# Mutating a minibinder against a cupin domain-containing protein

The target is a cupin domain-containing protein from Actinomycetes.

Target sequence: MSESAPATAQQDGYRVVDTSETAGGLSTIGKDRFVPVNRVPDGRGLARLWEADGVLFGPAPDSSVESPLFPTAAGVRFWTVTVPPEAPGTPLPAEFHSTETLDVGIVLSGRIVLEMEDGTSTELSAGQAFAQQGTPHNWRNPHTEDAVIAVVMMGWDR

Starting binder sequence: MTLEELKKEGEKIMDELEEVRKKNGKVTDEDKEKYFAKFIKLIRKEKKKNRKNPKKSRKIKEIAQKIMKENRDLLGPFYYLVFFYLV

This is the structural model for those sequences.
């Protein structure tokens, strides 16, 4: 059992298959990996499915724990993000925040609310997509089931 | 505050958590949550003050991520909370 640490894992994971070339230059299946969800005790989770920083045709990610969570300019991160139902008494209130990234993604399961500074908001459910263009925003899950999104974060130098 | 002052203040918060570990032989999830909350409040305050200065805002995020990475073992899975509060 490859569960991390003492917590009973509720985490799932993702099979990730990449492609590469043989020494002879033929296309081939590269690594076939299982990427577990890393969970915080409050149920939030992350799975880093792919990453690259300035290398377009590099090797598959190799479980490096030293890679930054956020992409560099011209870098990319491919994550799944698990957002559990809101619990009363969380230690920090939600605040609008932004990144120096373009985040494009799709809801894999559940429902999630995207809130903007001008008071507008929208709910996304499974199969619906978003493009977060580096604006201040807040993600909320006021529902009763986990929300899971897949997101590609692309860095820019603005 | 300056980026150097921010770095020192953030490091001080994590040093305080390390002192809890030394005193008690371990850190609980409640300890980690308490000190992470102090840390993220500091970082968010500085990012908010610098919201219209993207170069400084990016450096603040880089400092926060570096401090969290340097304390990865102490924080365990709480390291990943940086993603949720700064992304």
């Amino acid at each position: 059992m490859s569960e991390s640490a003492p917590a009973t894992a509720q985490q799932d994971g993702y099979r990730v298959v990449d492609t590469s070339e043989t020494a002879g230059g033929l296309s081939t299946i590269g690594k076939d990996r299982f990427v577990p969800v890393n969970r915080v005790p409050d149920g939030r989770g992350l799975a880093r499915l792919w990453e690259a920083d300035g290398v377009l045709f590099g090797p598959a990610p190799d479980s490096s724990v030293e890679s930054p969570l956020f992409p560099t300019a011209a870098g990319v991160r491919f994550w799944t993000v698990t957002v559990p139902p809101e619990a009363p008494g969380t230690p920090l209130p939600a605040e609008f925040h932004s990144t120096e990234t373009l985040d494009v993604g799709i809801v894999l399961s559940g429902r999630i609310v995207l809130e903007m500074e001008d008071g507008t908001s929208t709910e996304l459910s499974a199969g619906q997509a978003f493009a977060q263009q580096g604006t201040p925003h807040n993600w909320r899950n006021p529902h009763t089931e986990d929300a899971v999104i897949a997101v590609v974060m692309m860095g820019w130098d603005r | 505050m300056t980026l150097e002052e921010l770095k020192k203040e953030g490091e001080k918060i994590m040093d305080e958590l390390e002192e809890v570990r030394k005193k008690n032989g371990k850190v609980t999830d409640e300890d980690k949550e308490k000190y992470f909350a102090k840390f993220i409040k500091l970082i968010r305050k500085e990012k908010k003050k610098n919201r219209k200065n993207p170069k400084k805002s990016r450096k603040i995020k880089e400092i926060a991520q570096k401090i969290m990475k340097e304390n990865r073992d102490l924080l365990g899975p709480f390291y990943y909370l940086v993603f949720f509060y700064l992304v």

Every structure and binding effect here is computed rather than measured.

## Y80L, F83Y and V87Y

Q: The template, meaning the best design so far, is initially the starting binder. Its Y80 touches target N38, L46 and L69, its F83 target L46, W79, V81 and M153, and its V87 target F70, H97, T99 and M153. If Y80L, F83Y and V87Y were the only differences, would binding remain the same?

A: No, it is predicted to decrease. The mutant cannot be placed reliably on the target, and no single mutation can be blamed.

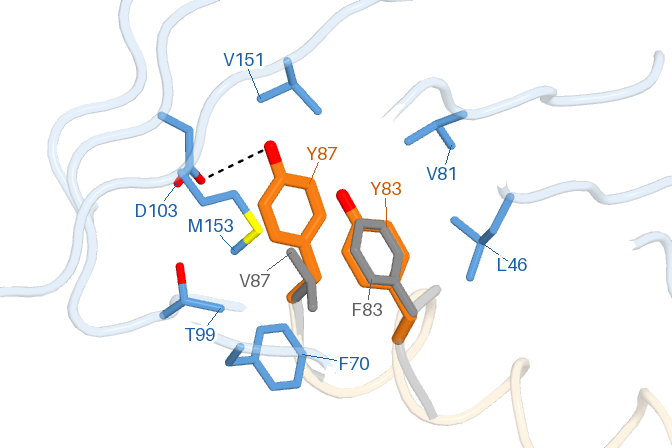
V87Y and F83Y near target L46, F70 and M153, with old side chains gray, new ones orange and target residues blue. The close-ups each come from a single predicted structure, whose polar contacts are dashed; the description keeps to bonds found in a majority of the models.

## Y80S

Q: Binder Y80, in helix 4, lies against target N38, L46 and L69. Would you kindly tell me whether Y80S is a gain or a loss?

A: Seemingly a loss in predicted binding. No convincing bound arrangement emerges, but serine is probably too small to replace the ring.

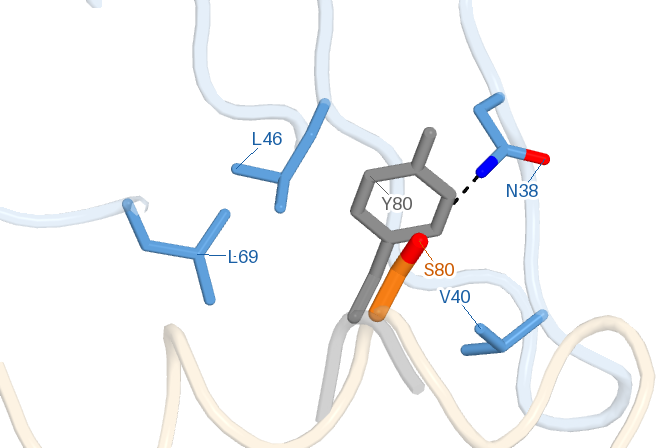
Y80S beside target N38, L46 and L69.

## K61T, F84H and Y85F

Q: Binder K61 touches target F70 and pairs with E100, binder F84 covers target R44, G45, L46 and V81, and binder Y85 hydrogen-bonds to target R44. What happens with K61T, F84H and Y85F?

A: Predicted binding stays put, and the template is unchanged. Threonine hydrogen-bonds to target E100, histidine keeps target R44 and L46, and phenylalanine keeps the tyrosine's packing without its hydrogen bond. The surviving contacts apparently suffice.

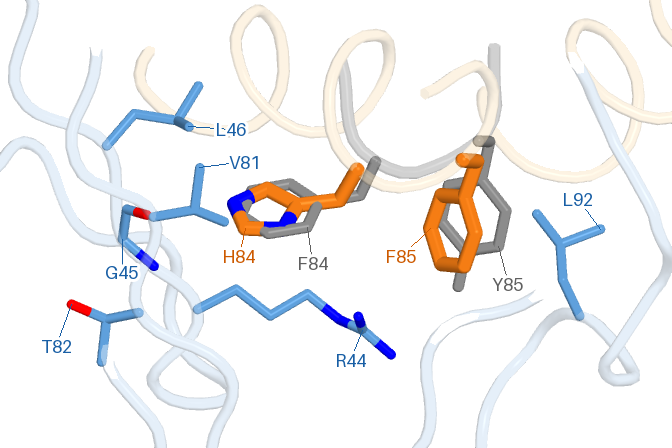
F84H and Y85F with target R44, L46, V81 and L92.

## K69R

Q: Binder K69, in helix 3, rests on target E66 and hydrogen-bonds to its backbone. Does K69R gain or lose affinity?

A: It gains predicted affinity and becomes the template. Arginine still touches target E66, without the hydrogen bond, while binder F83 reaches target F70 and some other packing is lost. These contacts do not clearly explain the gain.

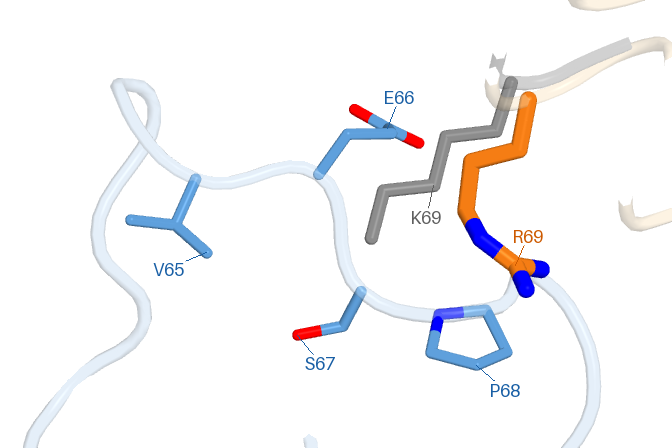
K69R beside target E66, S67 and P68.

## F78Y

Q: Binder F78, in helix 4, sits against target V40 and P41. Should F78Y be avoided?

A: Not necessarily; it is predicted to be neutral, and the template stands. Tyrosine meets the same residues, so its hydroxyl seems to matter little.

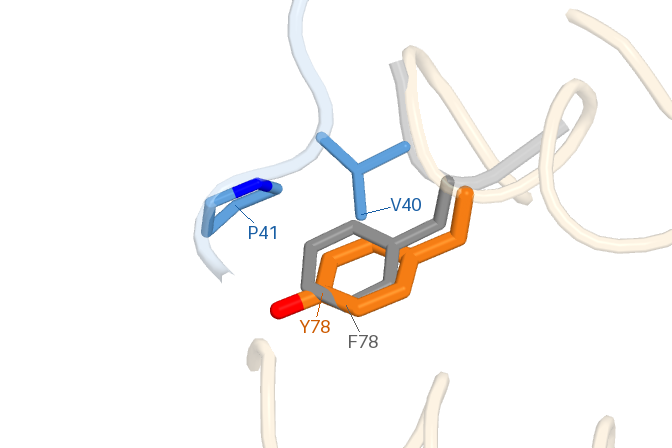
F78Y with target V40 and P41.

## R44E

Q: Binder R44, in helix 2, forms a salt bridge with target E95 and a hydrogen bond to the backbone of target P93. Any binding benefit from R44E?

A: None. It is a predicted liability and is dropped. Glutamate puts negative charge beside target E95, probably repelling it, and binder A37 and I40 lose contact with target L92.

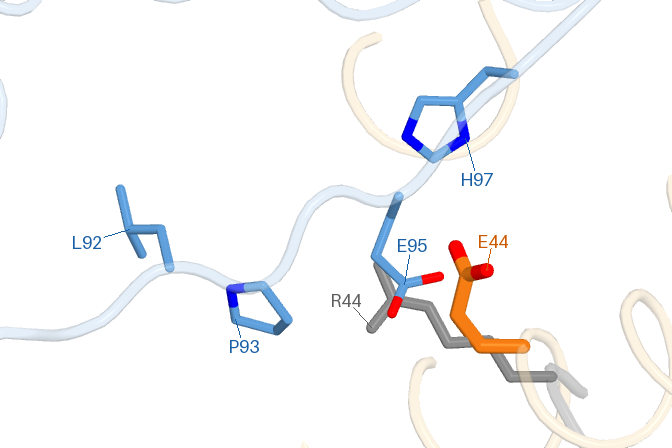
Binder R44E near target L92, P93 and E95.

## P77W, Y85L and V87N

Q: Binder P77 grazes target R39 and V40, binder Y85 meets target R44 and L92, and binder V87 meets target F70, H97 and T99. If P77W, Y85L and V87N were the only differences from the template, would binding remain the same?

A: No, it is predicted to fall sharply, so the template stays. With no reliable model of this complex, contacts cannot explain the loss.

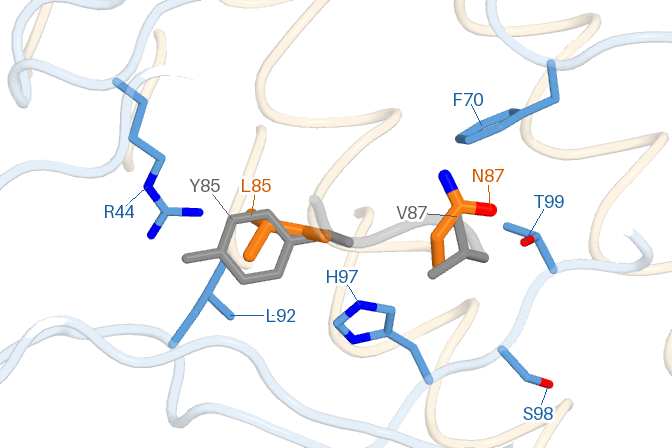
V87N and Y85L, overlaid on the template's pose, near target R44, F70, L92 and H97.

## Q65D

Q: Binder Q65, in helix 3, touches target F70. In your view, is Q65D a gain or a loss?

A: Seemingly a gain in predicted binding, and it joins the template. Aspartate nestles against target P68, L69 and F70 and hydrogen-bonds to the backbone of the latter two. A short carboxylate is a good acceptor for backbone NH groups, which may explain its fit to this loop.

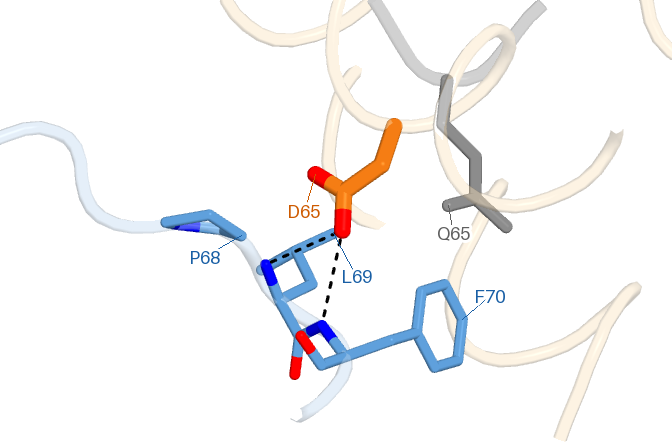
Q65D with target P68, L69 and F70.

## R58L

Q: Binder R58 leans on target E100 and hydrogen-bonds to the backbone of target W156. What happens if I introduce R58L?

A: Computed binding holds steady, and the template keeps arginine. Leucine still touches target E100, and the lost hydrogen bond appears dispensable.

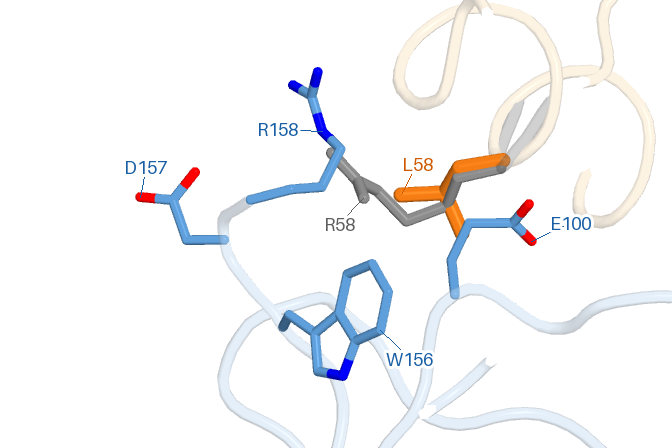
R58L near target E100 and W156.

## R69F, R72K and Y85H

Q: Binder R69 hydrogen-bonds to the backbone of target E66, binder R72 pairs with that residue's charge, and binder Y85 touches target R44. Tell me whether combining R69F, R72K and Y85H gains or loses affinity.

A: It loses much predicted affinity and is set aside. Phenylalanine and lysine still touch target E66, but without the hydrogen bond or salt bridge. Histidine leaves target R44, its backbone bonding to target H97 instead. Any of these changes could contribute.

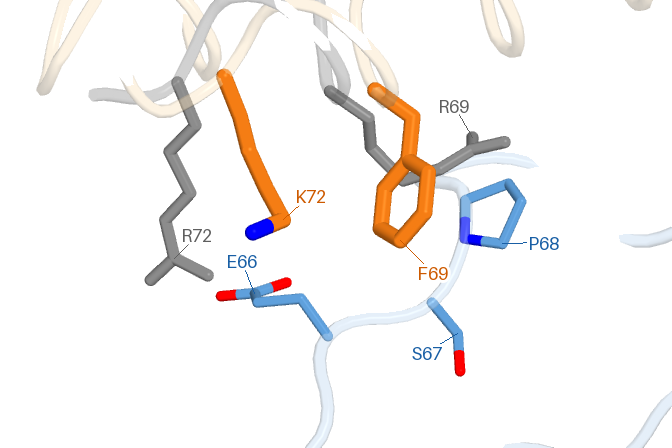
R69F and R72K beside target E66, S67 and P68.

## K61T, F78Y and Y85G

Q: Binder K61 meets target F70 and E100, binder F78 target V40 and P41, and binder Y85 target R44. Should the combination of K61T, F78Y and Y85G be avoided?

A: No, it boosts predicted binding, and all three enter the template. Threonine trades the salt bridge with target E100 for a hydrogen bond, tyrosine preserves the ring's contacts, and glycine only brushes target L92 and H97. Binder E33 and L81 now reach target P91, and binder L86 bonds backbone to backbone with target T99. Less bulk may let the binder settle differently, though no mutation can be credited alone.

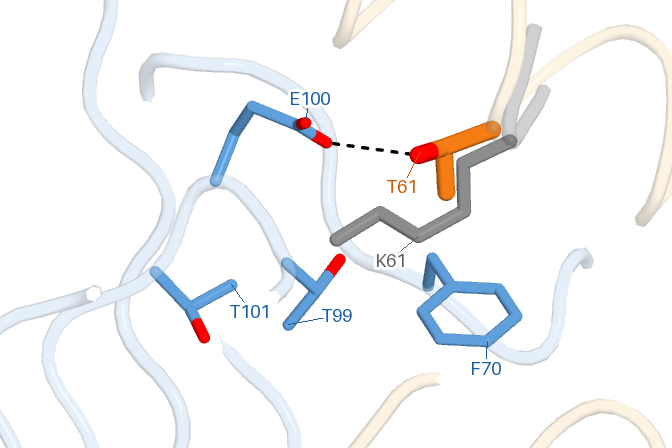
K61T near target F70, T99 and E100.

## V87N

Q: The binder's last residue, V87, now lies against target F70 and M153, its backbone bonded to target H137. Any binding benefit from V87N?

A: No benefit and no harm are predicted, so valine stays. Asparagine hydrogen-bonds to target T99 and D103, and through its backbone to H97, plausibly offsetting the lost packing. The earlier triple mutant's fall may therefore owe more to P77W or Y85L, though that template was different.

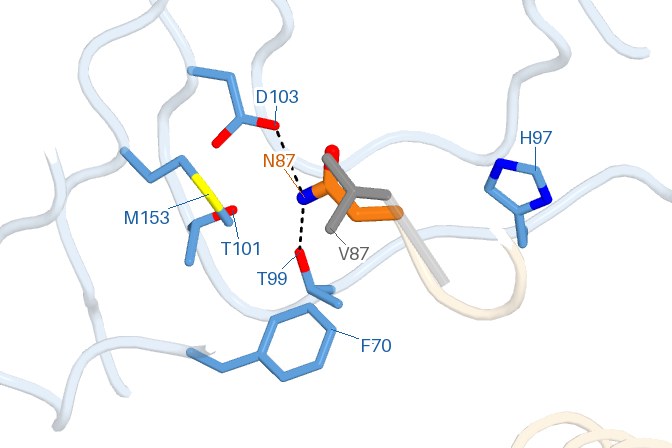
V87N among target F70, H97, T99, D103 and M153.

## R44E on the current template

Q: Binder R44 still holds target E95 and the backbone of P93. If R44E were the only difference, would binding remain the same?

A: No, it is again predicted to decrease, and arginine stays. Glutamate finds a hydrogen bond to target H97, but this apparently cannot offset the like charge of target E95 and the reduced packing on target P91 and L92.

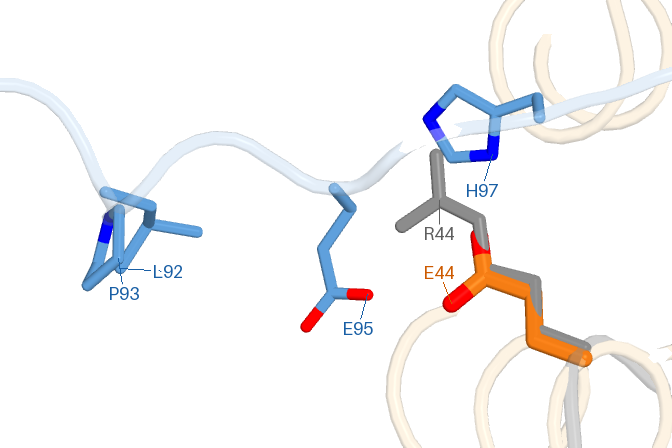
Binder R44E with target P93, E95 and H97.

## Y80Q

Q: Binder Y80 hydrogen-bonds to target N38 and presses against N38, L46 and L69. Would you kindly tell me whether Y80Q is a gain or a loss?

A: Seemingly a loss in modelled binding, so tyrosine remains. Glutamine keeps the hydrogen bond and touches target L69 and W79, but leaves L46. As with serine, the missing aromatic surface is the likely cost.

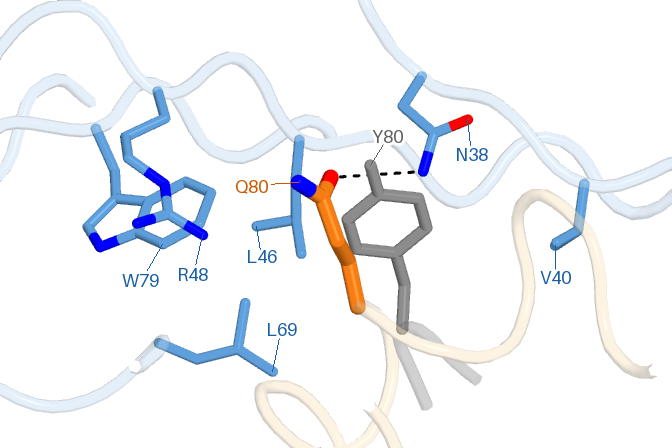
Y80Q among target N38, L46, L69 and W79.

## F36M, Y78M and G85H

Q: Binder F36 skims target P91 and L92, binder Y78 rests on target V40 and P41, and binder G85 hardly reaches target L92 and H97. What happens if I introduce F36M, Y78M and G85H?

A: Predicted binding decreases steeply, and the template stands. Binder M36 makes no lasting contact, M78 keeps only target P41, and binder H85 merely grazes target R44 and H97. Contacts along target P91 to P93 are also lost, suggesting a poorer fit to that loop, with no one mutation isolated.

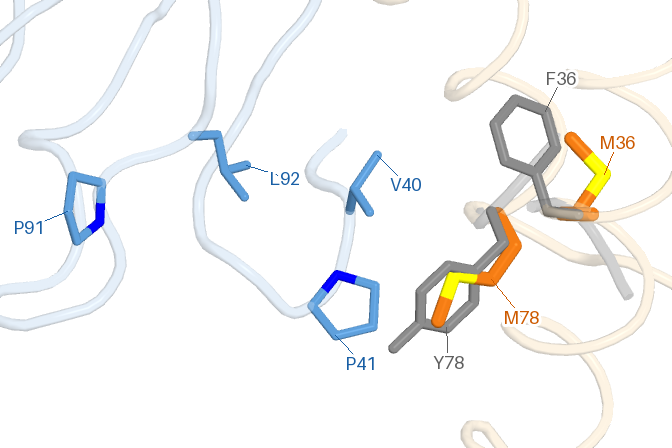
Y78M and F36M near target V40, P41, P91 and L92.

## R69M

Q: Binder R69 touches target E66 and P68 and hydrogen-bonds to the E66 backbone. Tell me whether R69M gains or loses affinity.

A: Neither; predicted affinity is about unchanged, and arginine is retained. Methionine touches only target P68, so neither the charge nor the hydrogen bond seems essential here.

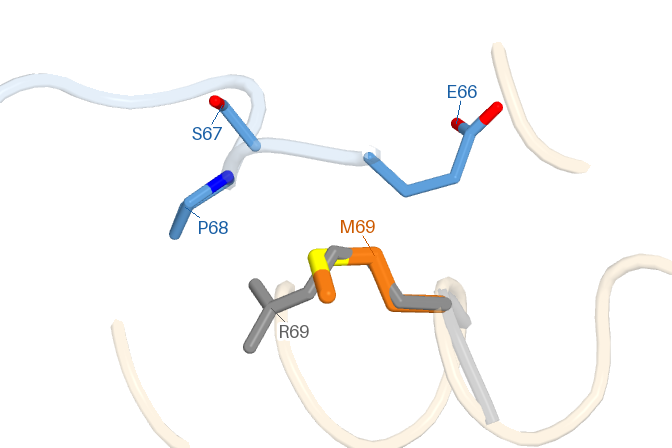
R69M beside target E66, S67 and P68.

## What this target wants from a binder

The best design carries K61T, Q65D, K69R, F78Y and Y85G, and is predicted to bind far better than the start.

Final binder sequence: MTLEELKKEGEKIMDELEEVRKKNGKVTDEDKEKYFAKFIKLIRKEKKKNRKNPKKSRKITEIADKIMRENRDLLGPYYYLVFFGLV

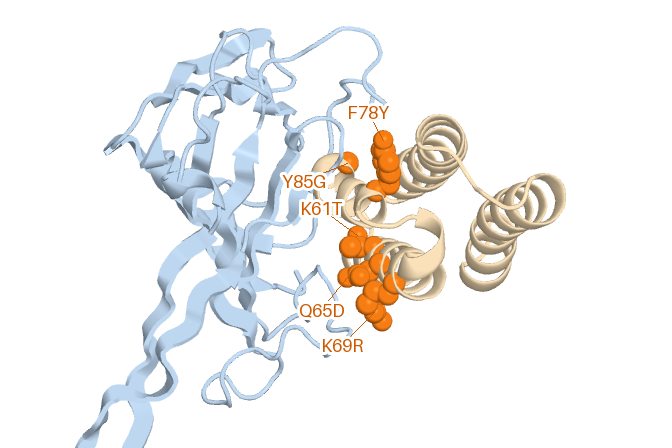
The final complex, with the target pale blue, the binder pale orange and side chains that differ from the start as orange spheres.

The predictions favor a largely hydrophobic helix 4. Binder position 80 prefers tyrosine against target N38, L46 and L69, while binder F83 and F84 cover the strand surface around target L46 and V81. Either phenylalanine or tyrosine suits binder position 78, and either valine or asparagine suits 87.

In helix 3, they favor aspartate at binder position 65, bonded to the backbone of target L69 and F70. At binder position 69, arginine outranks lysine, and methionine does about as well as arginine. Position 58 tolerates leucine, and threonine at 61 can partner target E100. In helix 2, they favor arginine at binder position 44, facing target E95.

They disfavor glutamate at binder position 44 and serine or glutamine at 80. Binder position 85 calls for care: the best design has glycine, and every mutant with leucine or histidine there fares far worse, although always alongside other mutations.